# Nanobody variants against UPF0235 protein FPZ52_09515

The target was UPF0235 protein FPZ52_09515 from Paracoccaceae.

Target sequence: MPLGEGMADPSEIRVRVTPNARQARIVAEADGGFRVYVTVPPEGGKANAAVIQLLSRHLGVPKSRIMLLRGAKSRDKLFGVSD

Starting nanobody, numbered sequentially along the chain: EVQLLESGGGLVQAGDSLRLSCAASGRVFVIVMTGWFRQAPGKEREFVAAIARYSPTTYYADSVKGRFTISRDNAKNTVYLQMNSLKPEDTAIYYCAAAFGRRSKNPYLPQSYHYWGQGTQVTVSS

Predicted complex (target, then binder):
Amino acid sequence: MPLGEGMADPSEIRVRVTPNARQARIVAEADGGFRVYVTVPPEGGKANAAVIQLLSRHLGVPKSRIMLLRGAKSRDKLFGVSD
Amino acid sequence: EVQLLESGGGLVQAGDSLRLSCAASGRVFVIVMTGWFRQAPGKEREFVAAIARYSPTTYYADSVKGRFTISRDNAKNTVYLQMNSLKPEDTAIYYCAAAFGRRSKNPYLPQSYHYWGQGTQVTVSS
Repeated sequence: MPLGEGMADPSEIRVRVTPNARQARIVAEADGGFRVYVTVPPEGGKANAAVIQLLSRHLGVPKSRIMLLRGAKSRDKLFGVSD
Repeated sequence: EVQLLESGGGLVQAGDSLRLSCAASGRVFVIVMTGWFRQAPGKEREFVAAIARYSPTTYYADSVKGRFTISRDNAKNTVYLQMNSLKPEDTAIYYCAAAFGRRSKNPYLPQSYHYWGQGTQVTVSS
């Protein structure tokens, strides 16, 4: 059951963040989420902003439409895209 | 208020490749899934492949796995279907379809899709 498996909402973006990376990048994962590498430390606002910038470029969606839904202080984050 | 335009169909020989494109316009950010379906004369429309807009998730019909690849170019709001090793049984009109909102629950079913293109003919001769 592709969309129903794991209770994923198709408008939501699951992200696992790896901070302090040498190079910013996004890697697709087998479970349907992304691993996002950012060059900044894990502290809240900087890492979240860096992730939003990478998601915006990758998905072709303005940054203002991408919002953090859960995981502000966690490496496991959930983002949403607004209409 | 979403429009889909398919292109890339044509007449080819068995074993050849084609790449179909589905260009979306309008309120494209509401799209959460884009799929390809096909319909041969006298048959029901069948699922081919689908790709999520906001995750790397893809889906394929068993009959095309290993031969077809779905991909997207977010900057162009375009979804592609790369069709390799084409067979005569792949002959059909190929339709692009888009699902929007949080109600898209089963990518394999035509009923899950809210907008449809006009279709592009793919004919594979032996």

All structures and binding outcomes here were predicted by computation, not measured.

## CDR2

The first candidate carried P56L in the binder's CDR2, where proline lay against target A28, G32, G33 and F34. On this prediction, P56L would weaken binding, and the starting design remained the incumbent. The variant could not be placed reliably. Leucine may have been too long for this glycine-rich patch, or the loop may have needed proline's rigidity.

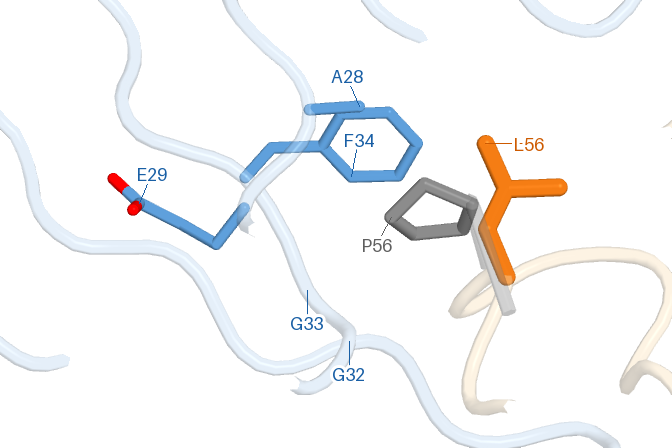
P56L near target A28, G32, G33 and F34, with the old side chain gray, the new one orange and target residues blue. These views use one predicted model apiece and draw its polar contacts as dashes; only those that persist from model to model count as bonds in the text.

T57K replaced a neighboring threonine that only grazed target G32. All told, the T57K variant was predicted to bind more strongly, and it became the incumbent. Lysine rested against G32, suggesting that its longer chain closed a gap that threonine left open.

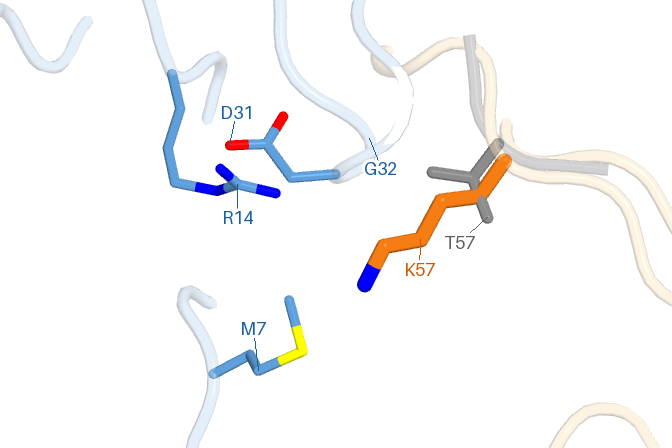
T57K with target R14, D31 and G32.

S55Q altered a CDR2 serine in marginal contact with target G32 and F34. With this replacement, the complex was expected to be more stable, so it was retained. Glutamine hydrogen-bonded to the backbone of target D9 and E12, and binder V30 gained contact with target D83. The amide probably reached backbone groups too distant for serine.

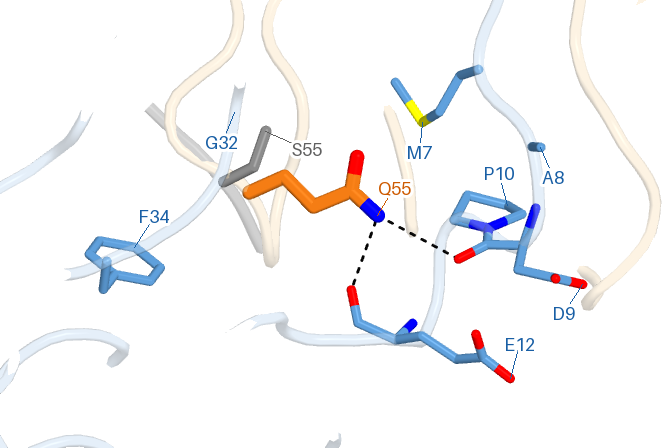
S55Q with target D9, E12, G32 and F34.

R53N exchanged a CDR2 arginine that hydrogen-bonded to the backbone of target L59. The prediction was for much weaker binding, and the incumbent stood. Asparagine scarcely reached L59, and the binder shifted, bringing its Y54 against target I13 and L59. The shorter side chain apparently could not maintain the anchoring hydrogen bond.

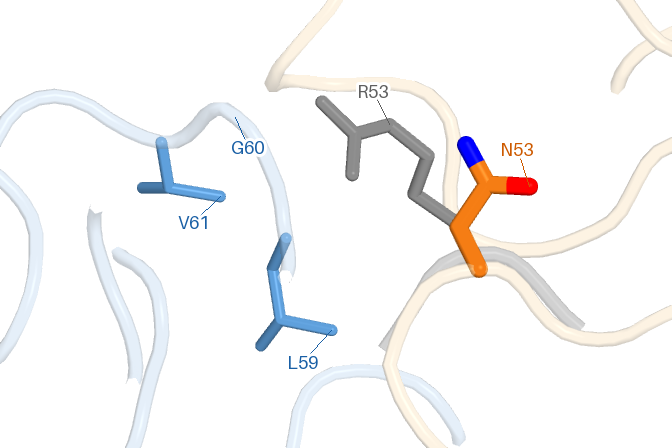
R53N with target L59, G60 and V61.

Q55Y put an aromatic ring in place of the glutamine bonded to the backbone of target D9 and E12. Overall, this variant bound far more weakly in the model and was discarded. No dependable binding mode emerged. Tyrosine was probably too bulky and rigid to reproduce the amide's hydrogen bonds.

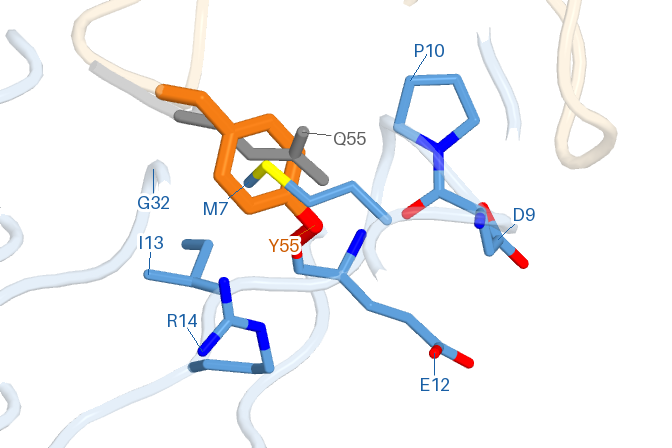
Q55Y with target D9, P10 and E12.

## CDR3 and the neighboring loops

S104L changed a CDR3 serine that lay against target A8. Assuming the binder acquired S104L, the complex was predicted to be about as stable as before, and serine was kept. Leucine only brushed target P10, so its added hydrophobic surface seemed to find little to cover.

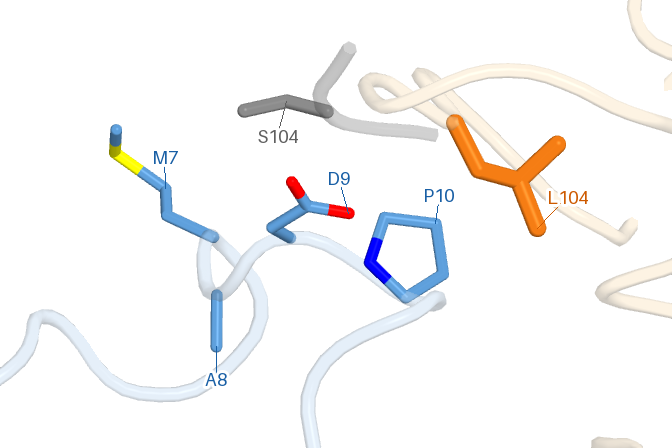
S104L with target A8 and P10.

P56G removed the CDR2 proline ring from its seat on target A28, G32, G33 and F34. On this prediction, binding would be much weaker, and the replacement was dropped. The variant's position was uncertain. Glycine offered neither a contact surface nor a backbone constraint, and either loss could have mattered.

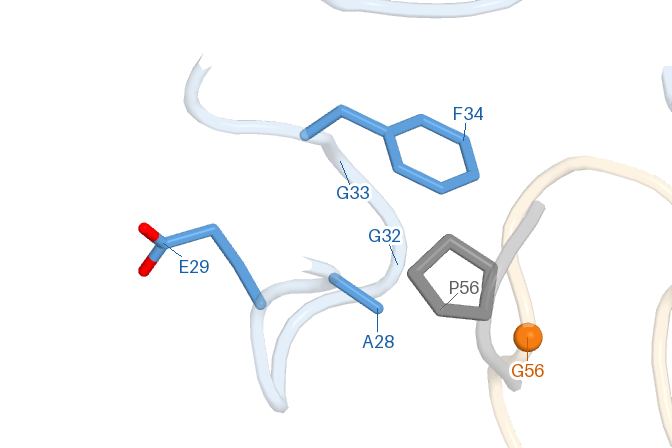
P56G with target A28, G32, G33 and F34.

V30S substituted a CDR1 valine in contact with the target's terminal residue, D83. Taken as a whole, the variant was computed to bind more strongly, making it the new incumbent. Serine touched D83 only lightly, while binder R53 added a hydrogen bond to the backbone of target G60 and binder Y54 met target L59. A small polar group may have suited the acidic terminus better than valine and let CDR2 settle.

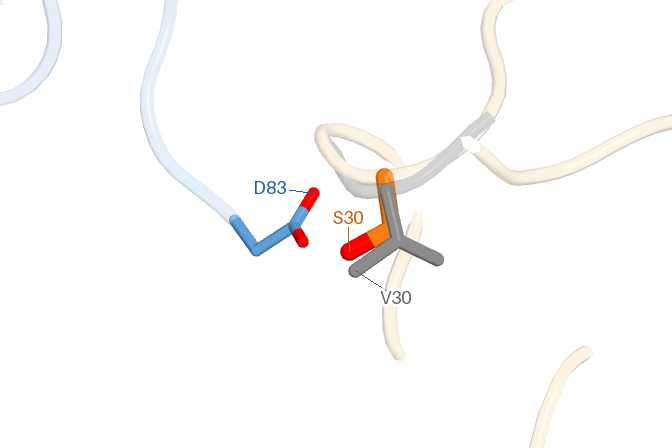
V30S beside target D83.

R102L replaced a CDR3 arginine with fleeting contacts to target A8–S11 and V81–D83. With leucine there, the modelled complex was far less stable, and the incumbent was unchanged. The binder adopted a different orientation, with L102 against target M67 and S82 and joined to V81 by a hydrogen bond between backbones. Arginine's charge, near the acidic D9 and D83, may have helped orient the binder even without a fixed partner.

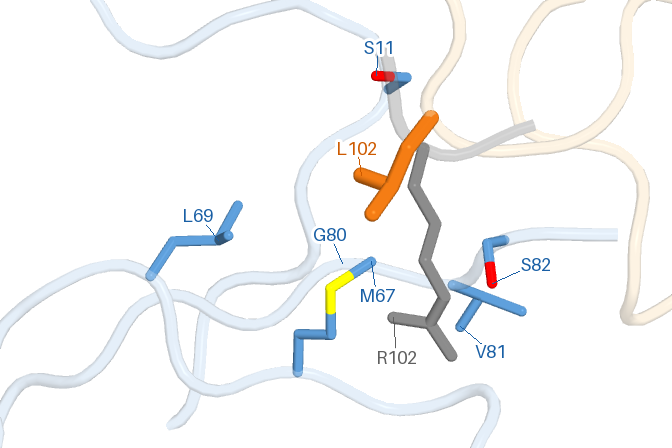
R102L with target M67, V81 and S82, the old binder superposed on the new pose.

The next candidate combined F29L in CDR1 with R53E in CDR2. The phenylalanine had covered target V61, P62 and R65, and the arginine had bonded to the backbone of target L59 and G60. The pair was predicted to weaken binding greatly and was rejected. No trustworthy placement was obtained. Leucine offered less surface, and glutamate could not donate hydrogen bonds to backbone carbonyls, but the two effects could not be separated.

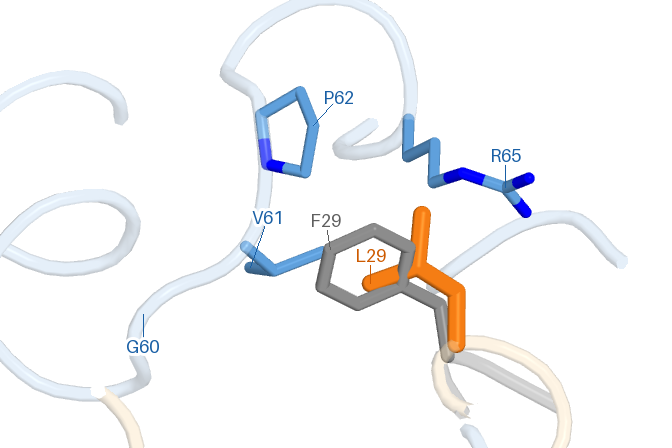
F29L with target V61, P62 and R65, the variant superposed on the earlier design's pose.

R103K changed a CDR3 arginine that skimmed target M7, A8 and P10. All told, the variant's predicted binding was about the same, so arginine stayed. Lysine made only a faint contact with P10, consistent with a peripheral position that accepted either basic residue.

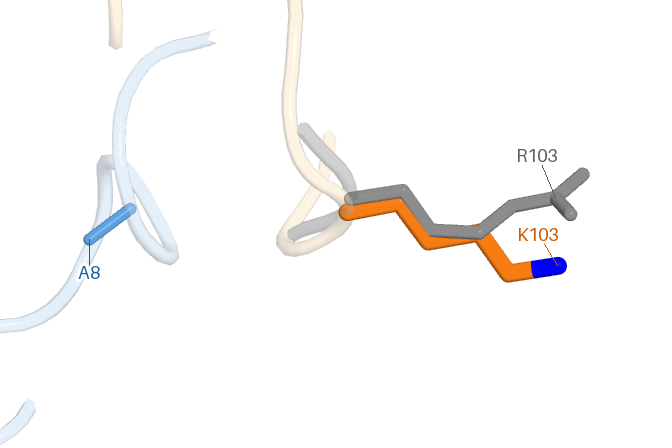
R103K near target A8.

F100R and K105R were introduced together in CDR3. F100 had no persistent contact with the target, while the backbone of K105 hydrogen-bonded to that of target M7. With both replacements, the complex was expected to be more stable, and this candidate became the incumbent.

R100 just reached target D83, R105 made no lasting contact, and binder Q55 gained a hydrogen bond to the backbone of target P10. Binder M33 lost contact with target M7, R53 with G60, and Y54 with L59. Added positive charge near the acidic terminus might have helped, but the contacts did not clearly explain the gain, and neither replacement could be credited alone.

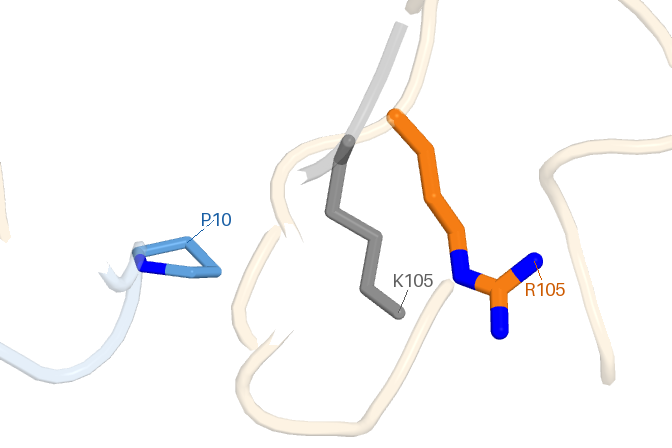
K105R near target P10.

## CDR2 and CDR1 contacts

Y54P replaced the CDR2 tyrosine resting on target V61 and V81. On this prediction, Y54P would make binding much weaker, and it was not adopted. The variant lacked a well-defined placement. Proline presumably left the two valines uncovered and may also have distorted the loop.

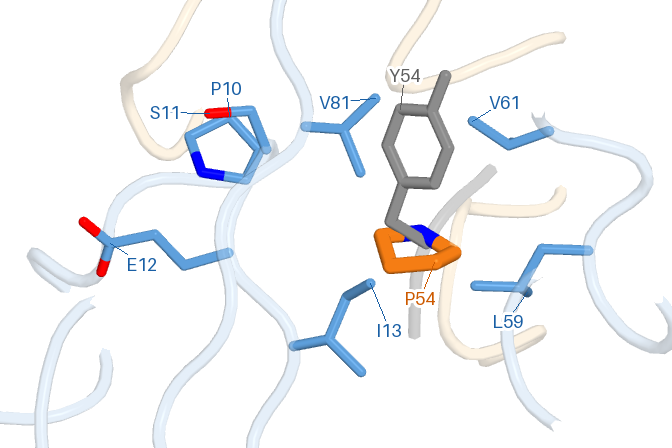
Y54P with target I13, V61 and V81, the variant superposed on the earlier design's pose.

P56G was then tried in the current incumbent, whose proline still sat on target A28, G32, G33 and F34. This variant bound far more weakly in the model, and proline was retained. Glycine made no sustained contact. Binder Y54 gained contact with target L59 and binder Q55 moved from target P10 to G32, while the R53 bond to target L59 and the K57 contact with G32 disappeared. These changes suggested that proline also held its neighbors in position.

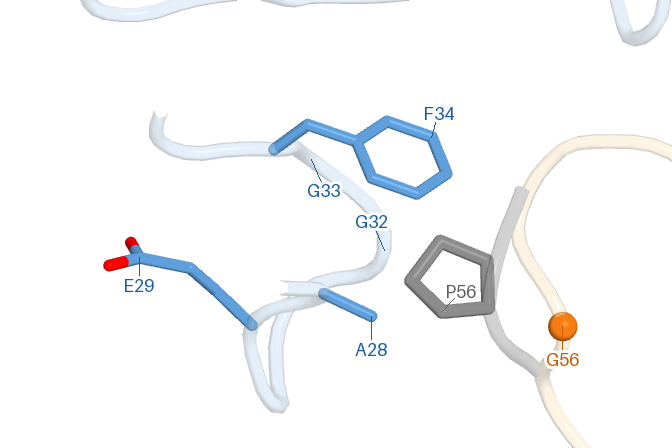
P56G with target A28, E29, G32, G33 and F34.

Another candidate paired F29T with R102D. F29 lay across target V61, P62 and R65, and R102 by then formed a salt bridge with target D9. Assuming the binder acquired both, the predicted complex was far less stable, so the incumbent remained.

T29 hydrogen-bonded to R65 in place of the ring's broad contact, and D102 had no regular partner. Binder S104 gained bonds to the backbone of target M7 and A8, while binder V32 lost contact with target S11. Both the missing ring and repulsion from D9 were plausible causes, with their shares unresolved.

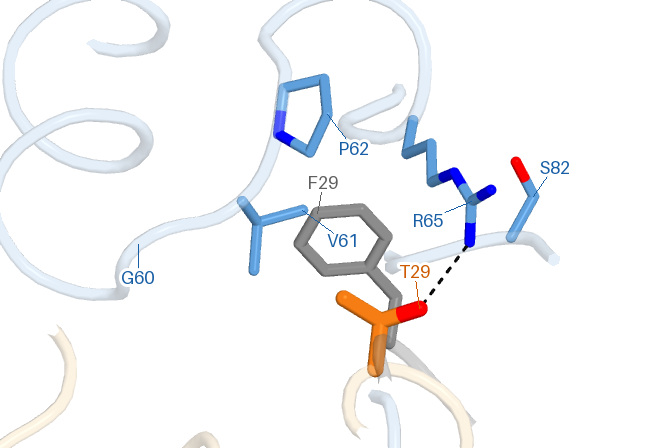
F29T with target V61, P62 and R65.

V32Y enlarged a CDR1 valine seated against target P10 and S11. The computed effect was much weaker binding, and valine was kept. Tyrosine touched the same residues and binder Y54 gained contact with target L59, but binder R102 no longer lay against target D9. The ring may have crowded this loop, although the contacts explained the size of the loss poorly.

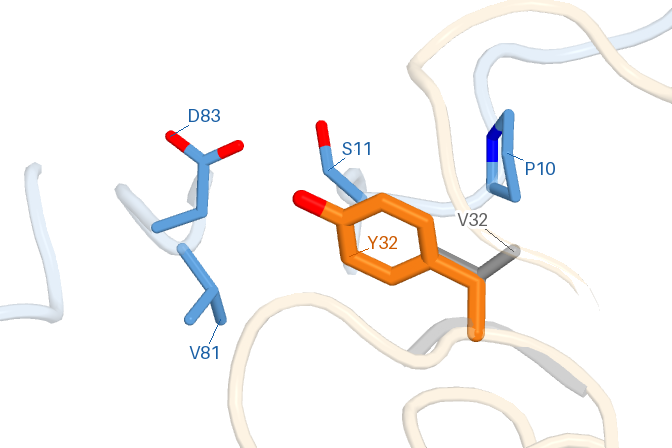
V32Y with target P10, S11, V81 and D83.

Q55S restored the original serine where glutamine lay against target P10 and bonded to the backbone of P10 and E12. Overall, the reverted variant was predicted to bind more weakly, and glutamine stayed. Serine again only grazed target G32 and F34, supporting the inference that this position needed glutamine's reach.

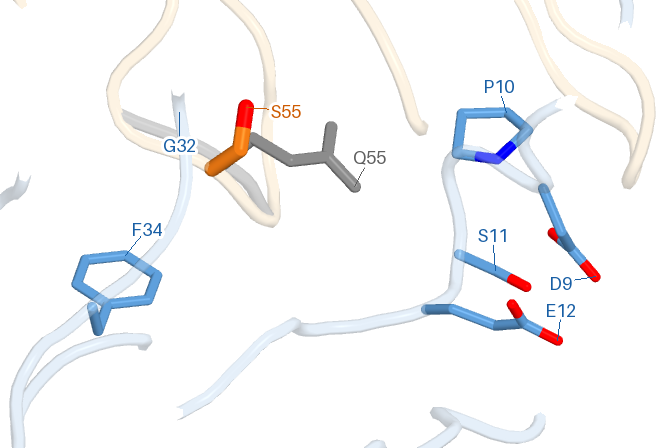
Q55S with target P10, E12, G32 and F34.

## The whole interface

The best design carried V30S, S55Q, T57K, F100R and K105R. It was predicted to bind far more strongly than the starting nanobody, with a confidently modelled interface.

Final sequence: EVQLLESGGGLVQAGDSLRLSCAASGRVFSIVMTGWFRQAPGKEREFVAAIARYQPKTYYADSVKGRFTISRDNAKNTVYLQMNSLKPEDTAIYYCAAARGRRSRNPYLPQSYHYWGQGTQVTVSS

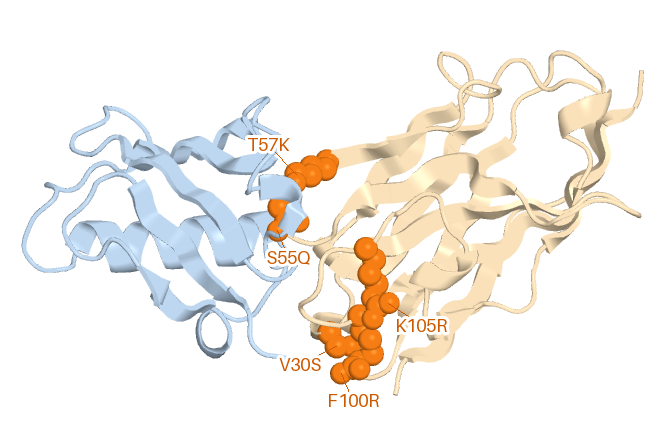
The final complex, with the target pale blue, the binder pale orange and side chains that differ from the start as orange spheres.

The predictions favored an interface centered on binder CDR2. This called for arginine at 53 to reach the backbone of target L59, tyrosine at 54 over V61 and V81, and glutamine at 55 to bond to the backbone of P10 and E12. Proline at 56 suited the target's A28 and G32–F34 patch, with a long lysine at 57 reaching G32. Framework N74, never varied, added bonds to the backbone of target H58 and L59.

In CDR1, the models favored compact valine at 32 against target P10 and S11, and small, polar serine at 30 beside D83. F29 supplied an aromatic surface over target V61, P62 and R65, though it was never replaced alone. In CDR3, arginine was preferred at 102 near target D9, arginines at 100 and 105 helped as a pair, and the replacements at 103 and 104 mattered little.

The predictions argued against shortening binder R53 or Q55, placing tyrosine at 32 or 55, putting proline at 54, exchanging P56 for leucine or glycine, and removing the positive charge at 102.